Design review of a minibinder against a bacterial six-bladed beta-propeller

Target sequence: MGQVFVADFYNHRIQVFTDEGDFLVEFGSQGSAPGEFERPTDMTVDSKGNIYVVDFGNNRIQKFAPFTSQTKNE

Starting binder, 83 residues: SSSIYIIKLGPDGSEFRFNADDPKDAEKILRAAIRARERTIEDQKRRGEEPSPQALKFLERLEKELERVKKEKGPVTINIRIQ

Predicted structure:
Amino acid sequence: MGQVFVADFYNHRIQVFTDEGDFLVEFGSQGSAPGEFERPTDMTVDSKGNIYVVDFGNNRIQKFAPFTSQTKNE
Amino acid sequence: SSSIYIIKLGPDGSEFRFNADDPKDAEKILRAAIRARERTIEDQKRRGEEPSPQALKFLERLEKELERVKKEKGPVTINIRIQ
């Protein structure tokens, strides 16, 4: 099962879909609190599914847990 | 095995470019880009806003590119730029 991360940084969010186009989750909003972004510029995902976002306007990189962790045990 | 794709959308979708060796990968990317743009338009309408002509042209171009890519058998290039 593939996943497509759509970095919609001008709307301060990331949307995630299956490779069939089904919506899975979205996260982010404008701000400086954890989970919020200010002028984000890039993102990547490591081999374990951890998500890293370059939160440029807040001078930080934010790390988010894999979605399997987020949907499991919540 | 799981595949992960990461794509970045520009403001209102004015530019969107990528290469794919397998056109099936391009299909997956284009489907997600279409859905993401549709969700943004839906959000705008719920706020009483209208999408820009550029955003509508971008969505139309994404849909046209998806139909083109479905017919391709080799590497593809997507290069969308809305004036």

The site lay along an exposed strand of the target, which may be one domain of a larger protein. The binder's first strand paired with the backbone of target Gln3, Phe5 and Ala7. Its first helix covered target Val4, Val6 and Phe17 and reached the charged target residues Arg13, Asp19 and Glu26. Every structure and binding outcome here was computed, and nothing was measured. Each mutant was built on and compared with the best design so far, called the reference.

1. The S3D, I7Y, A36R mutant was predicted to bind far less strongly, and was dropped. It had no reliable pose. Binder Ile7 and Ala36 had both rested on target Val6, so larger side chains may have crowded that hydrophobic patch, though no single swap could be blamed.

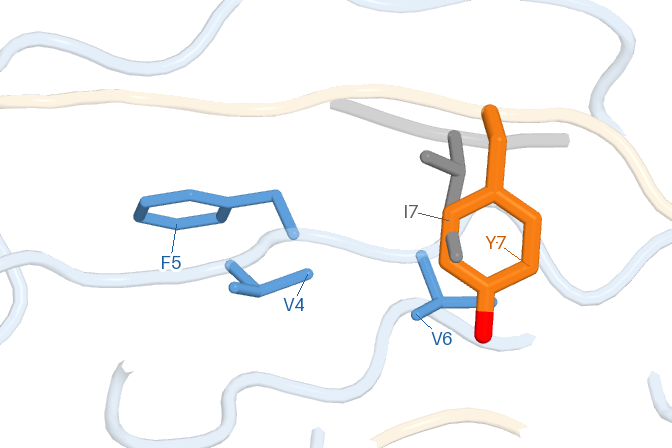
I7Y beside target Val4, Phe5 and Val6, with the old side chain gray, the new one orange and the target's residues blue. Each close-up shows one of several predicted models, with close polar atoms joined by dashes; the discussion ignores those that don't recur across predictions.

2. R37V was evaluated for its effect on binding, and the prediction was favorable, making it the reference. Neither side chain at this helix position touched the target steadily. Elsewhere, binder Leu9 gained a backbone hydrogen bond to target Phe9 and packing against target Tyr10, while binder Lys8 traded target Ala7 and Phe9 for Asp42. Any benefit was presumably indirect.

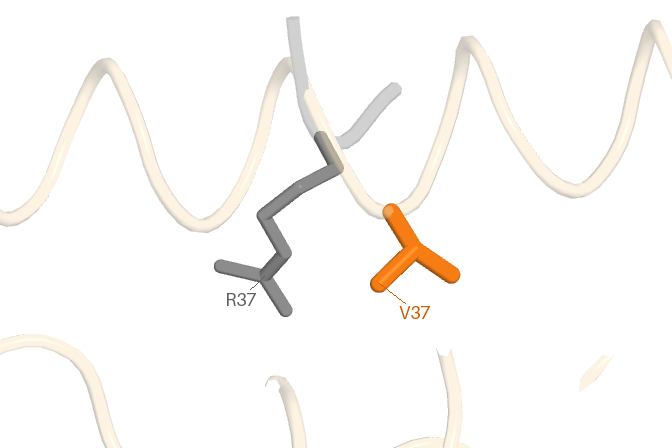
R37V, with no target residue close enough to be drawn.

3. Carrying I4G, I6L, A32Q and D43N, the binder formed a far weaker predicted interaction than the reference, and the swaps were discarded. No dependable pose emerged. Glycine removed the strand side chain that had lain against target Phe5 and Val45, and asparagine removed the charge that had paired with target Arg13. Either could have hurt, as could the other two swaps.

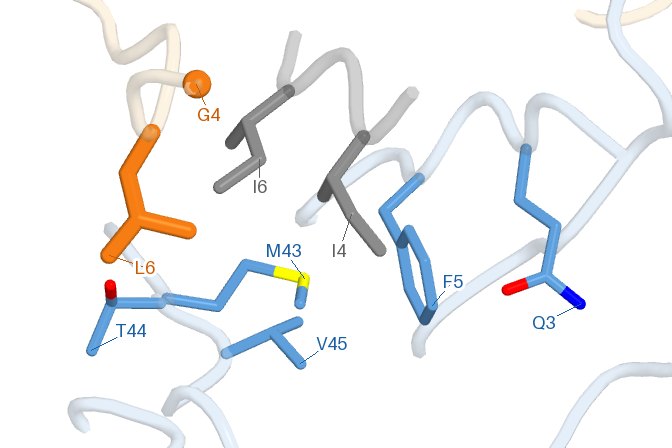
I6L and I4G near target Gln3, Phe5, Met43, Thr44 and Val45, with the mutant laid onto the earlier pose.

4. When S3N, L9Q and N19D were modelled together, the mutant came out behind the reference, which stayed. Binder Asn3 and Gln9 preserved the backbone pairing, but Gln9 lost leucine's packing against target Tyr10. Binder position 19, in the second strand, had no steady contact before or after. The helix lost hydrogen bonds to target Asp8 and Gln15, which may have mattered.

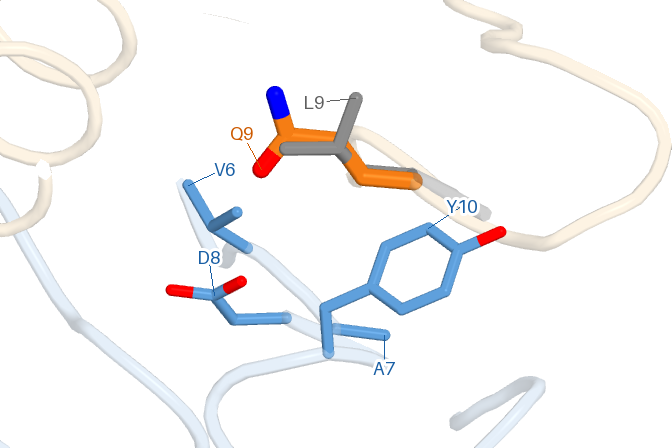
L9Q beside target Val6, Ala7, Asp8 and Tyr10.

5. With I6Y, G10P and R35M, the modelled complex seemed far more loosely bound, and the mutant was set aside. Its placement was uncertain. Tyrosine added bulk where binder Ile6 had met target Met43 and Thr44, and proline constrained the loop after the strand. Methionine could not reproduce the hydrogen bonds from binder Arg35 to the backbone of target Glu20 and Gly21.

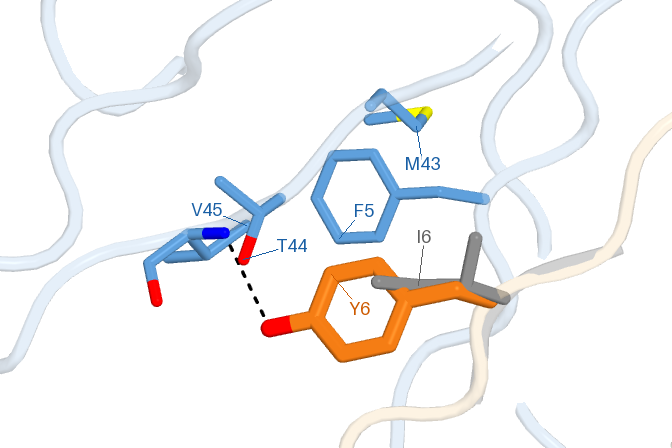
I6Y beside target Phe5, Met43, Thr44 and Val45.

6. Once A32Q, D43W and R47H were in the helix, predicted affinity was much lower, so none was kept. Binder Gln32 still touched target Asp19. Binder Trp43 lay against target Arg13 without aspartate's salt bridge, and binder His47 lost arginine's hydrogen bond to target Asn11. The pose shifted and the strand shed packing, suggesting that the altered helix no longer sat comfortably.

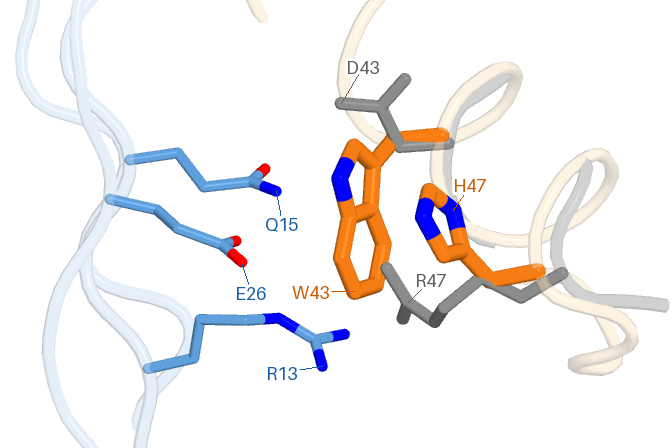
D43W and R47H near target Arg13, Gln15 and Glu26, with the old binder laid onto the new pose.

7. The I6M, R35Q, R39K, D43E mutant was expected to bind much less strongly and was not retained. Binder Met6 kept isoleucine's partners, and binder Glu43 kept the salt bridge to target Arg13. However, binder Gln35 lost the hydrogen bonds to the target backbone, and binder Lys39 lost arginine's links to target Gln15 and Glu26. These conservative swaps may have lacked the reach or shape of the originals.

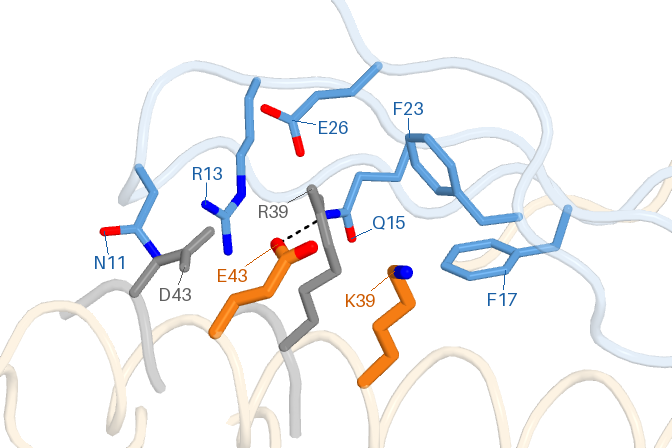
R39K and D43E among target Asn11, Arg13, Gln15, Phe17, Phe23 and Glu26.

8. The combination S3N, L9Q and D43I drew a favorable binding prediction and became the reference. Binder Asn3 and Gln9 again held the backbone pairing, though Gln9 lost packing against target Val6 and Tyr10. Binder Ile43 gave up the salt bridge to target Arg13, but removed a negative charge near target Glu26 and packed against target Phe23. Mutant 4 differed only in having N19D instead of D43I, so isoleucine may have helped, Asp19 in the binder may have hurt, or both.

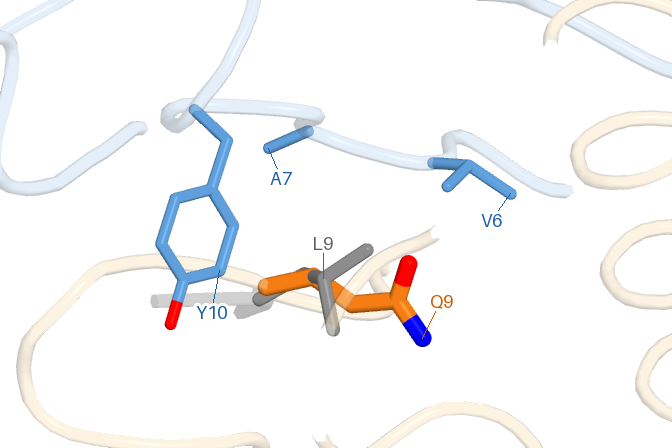
L9Q beside target Val6, Ala7 and Tyr10.

9. Carrying I6W alone, the binder made a far weaker computed interaction than the reference, so isoleucine stayed. Tryptophan still touched target Met43 but exchanged target Thr44 for Phe5, and contacts rearranged along the strand. Leucine, tyrosine and methionine had also appeared here in poorly faring mutants. The spot seemed to suit isoleucine's compact, beta-branched shape, although only tryptophan was tested by itself.

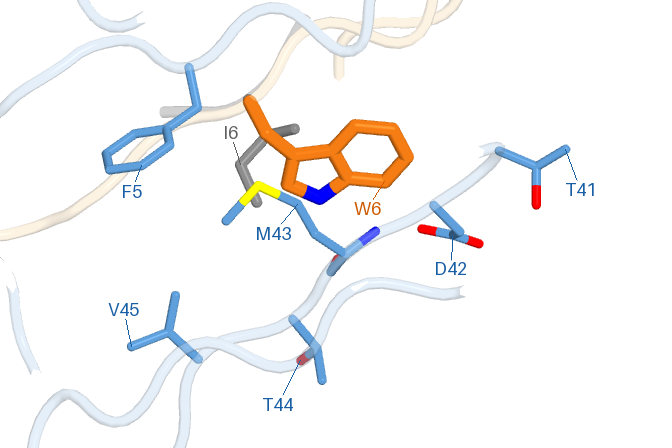
I6W beside target Phe5, Asp42, Met43, Thr44 and Val45.

10. When S2V, R39F, E49D and P53F were modelled, the mutant came out about level with the reference and was not adopted. Binder Val2 replaced a hydrogen bond to target Met1 with packing on target Gly2 and Gln3. Binder Phe39 lost a salt bridge to target Asp22 but lay against target Phe17 and Phe23. In the loop after the helix, binder Asp49 kept the salt bridge to target Arg13, while binder Phe53 lost proline's contact with target Tyr10. Gains and losses may have cancelled.

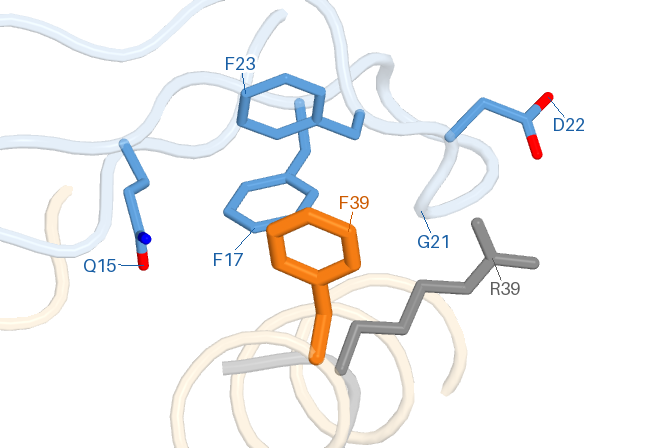
R39F beside target Gln15, Phe17, Gly21, Asp22 and Phe23.

11. With R35P, the predicted complex seemed more loosely bound, and arginine was retained. Binder Arg35 had lain against target Gly21 and formed a salt bridge with target Asp22, whereas proline made no steady contact. Proline also lacks the backbone hydrogen that a helix needs, so lost contacts and helix strain were both plausible causes.

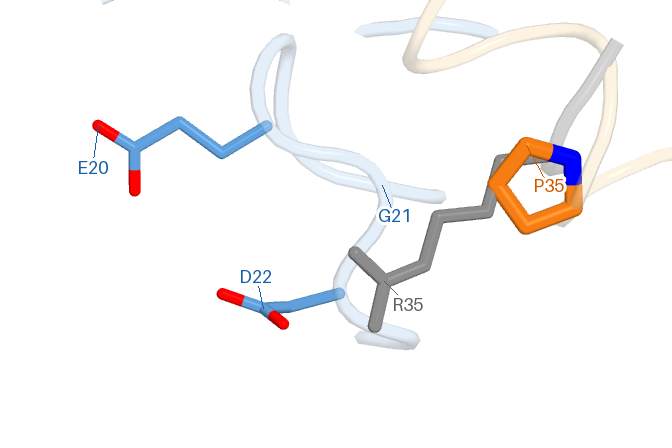
R35P near target Glu20, Gly21 and Asp22.

12. Once N3S restored the original serine, computed affinity was essentially unchanged, and the reference kept Asn3. Both residues made the same backbone hydrogen bond to target Gln3. This suggested that S3N had contributed little to mutant 8.

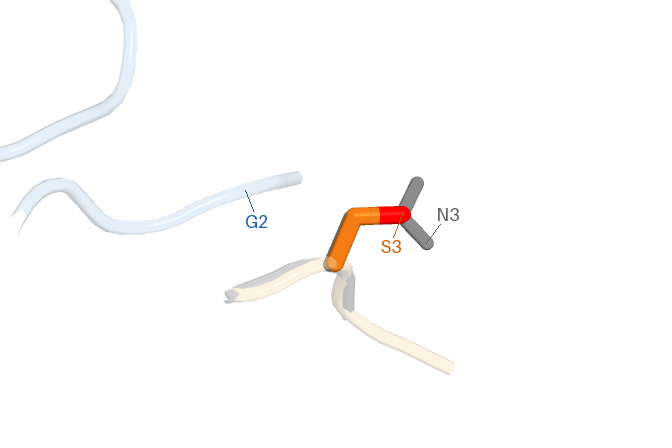
N3S beside target Gly2.

13. The I4T, S14D, E38K, T77N mutant was predicted to bind more strongly and became the reference. Binder Thr4, beta-branched like isoleucine, kept the packing against target Phe5 and Val45 but lost that against target Gln3. The other swaps, in the second strand, first helix and third strand, had no steady target contact before or after. The contacts did not explain the gain.

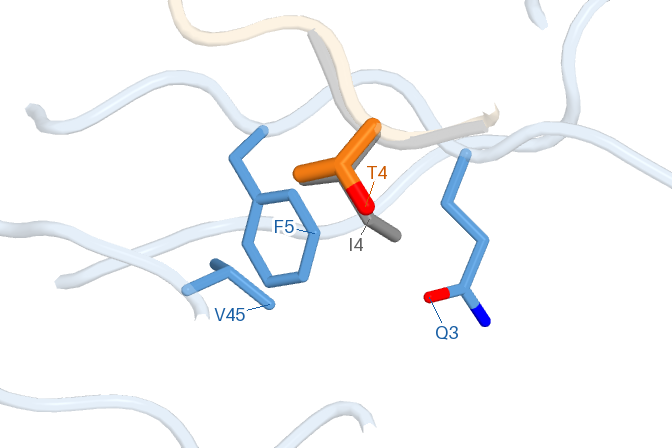
I4T beside target Gln3, Phe5 and Val45.

14. P11F was assessed for binding, and the prediction was unfavorable, so proline stayed. Both residues packed against target Tyr10, leaving no contact change to account for the result. Proline's rigidity may have helped shape the loop after the binder's first strand.

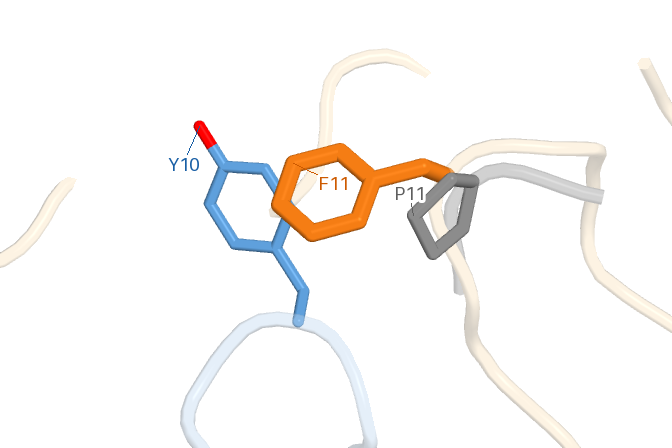
P11F beside target Tyr10.

15. Carrying Y5L, A36I, R47E and P53W, the binder had a far weaker predicted interaction than the reference, and the mutant was dropped. No trustworthy pose was found. In the reference, binder Tyr5, Ala36 and Pro53 had rested on target Val4, Phe17 and Tyr10, respectively. Binder Arg47 had paired with target Glu26, which glutamate would be expected to repel. The individual effects could not be separated.

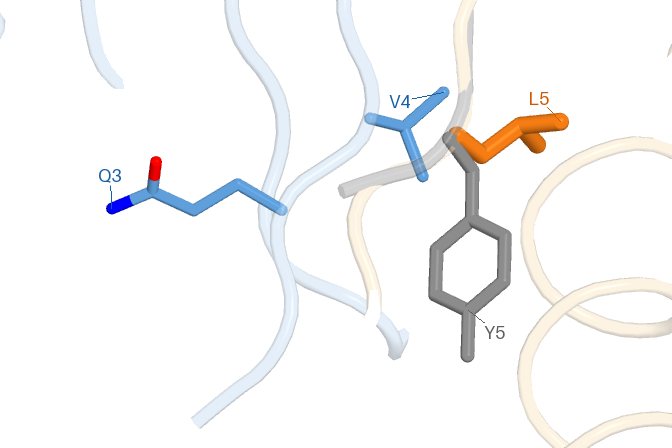
Y5L beside target Gln3 and Val4.

16. When I7W was modelled alone, it came out far behind the reference and was not kept. Binder Ile7 had packed against target Val6 and paired with the backbone of target Phe5 and Ala7. Tryptophan made no steady contact, and the binder took a different pose. Together with the tyrosine in mutant 1, this suggested too little room for an aromatic ring.

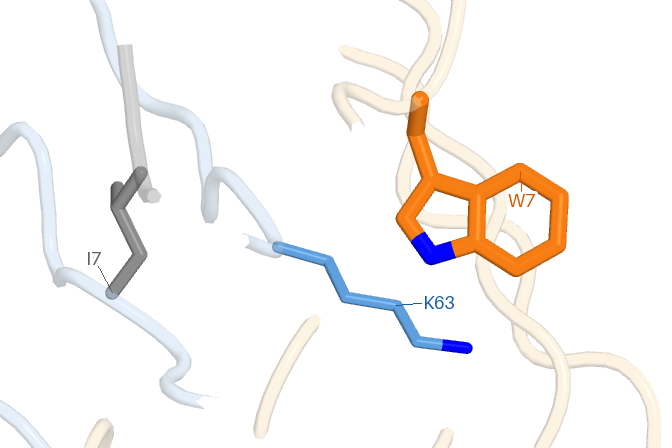
I7W near target Lys63, with the old binder laid onto the new pose.

The best design was mutant 13, carrying S3N, I4T, L9Q, S14D, R37V, E38K, D43I and T77N. It was predicted to bind far better than the starting design, with a confidently modelled interface.

Final sequence: SSNTYIIKQGPDGDEFRFNADDPKDAEKILRAAIRAVKRTIEIQKRRGEEPSPQALKFLERLEKELERVKKEKGPVNINIRIQ

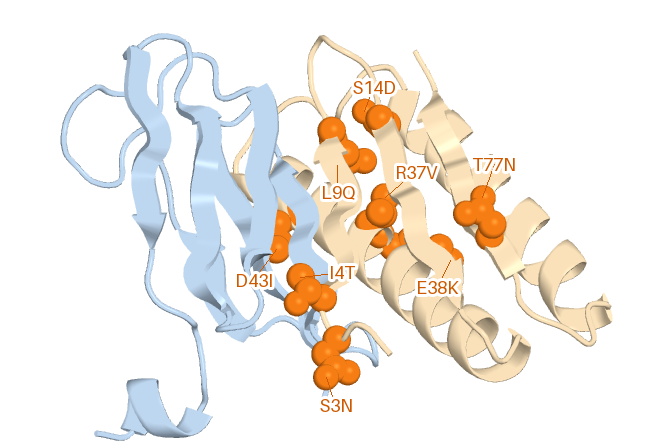
The final complex, with the target pale blue, the binder pale orange and the side chains that differ from the start as orange spheres.

The predictions favored a binder strand paired with the backbone of target Gln3, Phe5, Ala7 and Phe9. The clearest preferences were isoleucine at binder position 6, against target Met43 and Thr44, and at position 7, against target Val6. Binder Pro11 suited the loop beside target Tyr10. Binder position 3 accepted serine or asparagine, while the best design had threonine at 4, tyrosine at 5 and glutamine at 9.

Along the binder helix, the favored design kept alanine at 32 and 36, Arg35 toward the target loop around Glu20, and Ile43 against target Phe23. Position 39, over target Phe17, appeared to accept arginine or phenylalanine. Binder Lys8, Lys28, Arg47 and Glu49 complemented target Asp42, Asp19, Glu26 and Arg13, respectively, although none of these pairs was tested alone. Valine was preferred to arginine at binder position 37, despite making no steady contact.

Single swaps argued against tryptophan at binder positions 6 and 7, phenylalanine at 11 and proline at 35. Less certainly, the combined mutants argued against glycine at 4, larger residues at 32 and 36, and a negative charge at 47.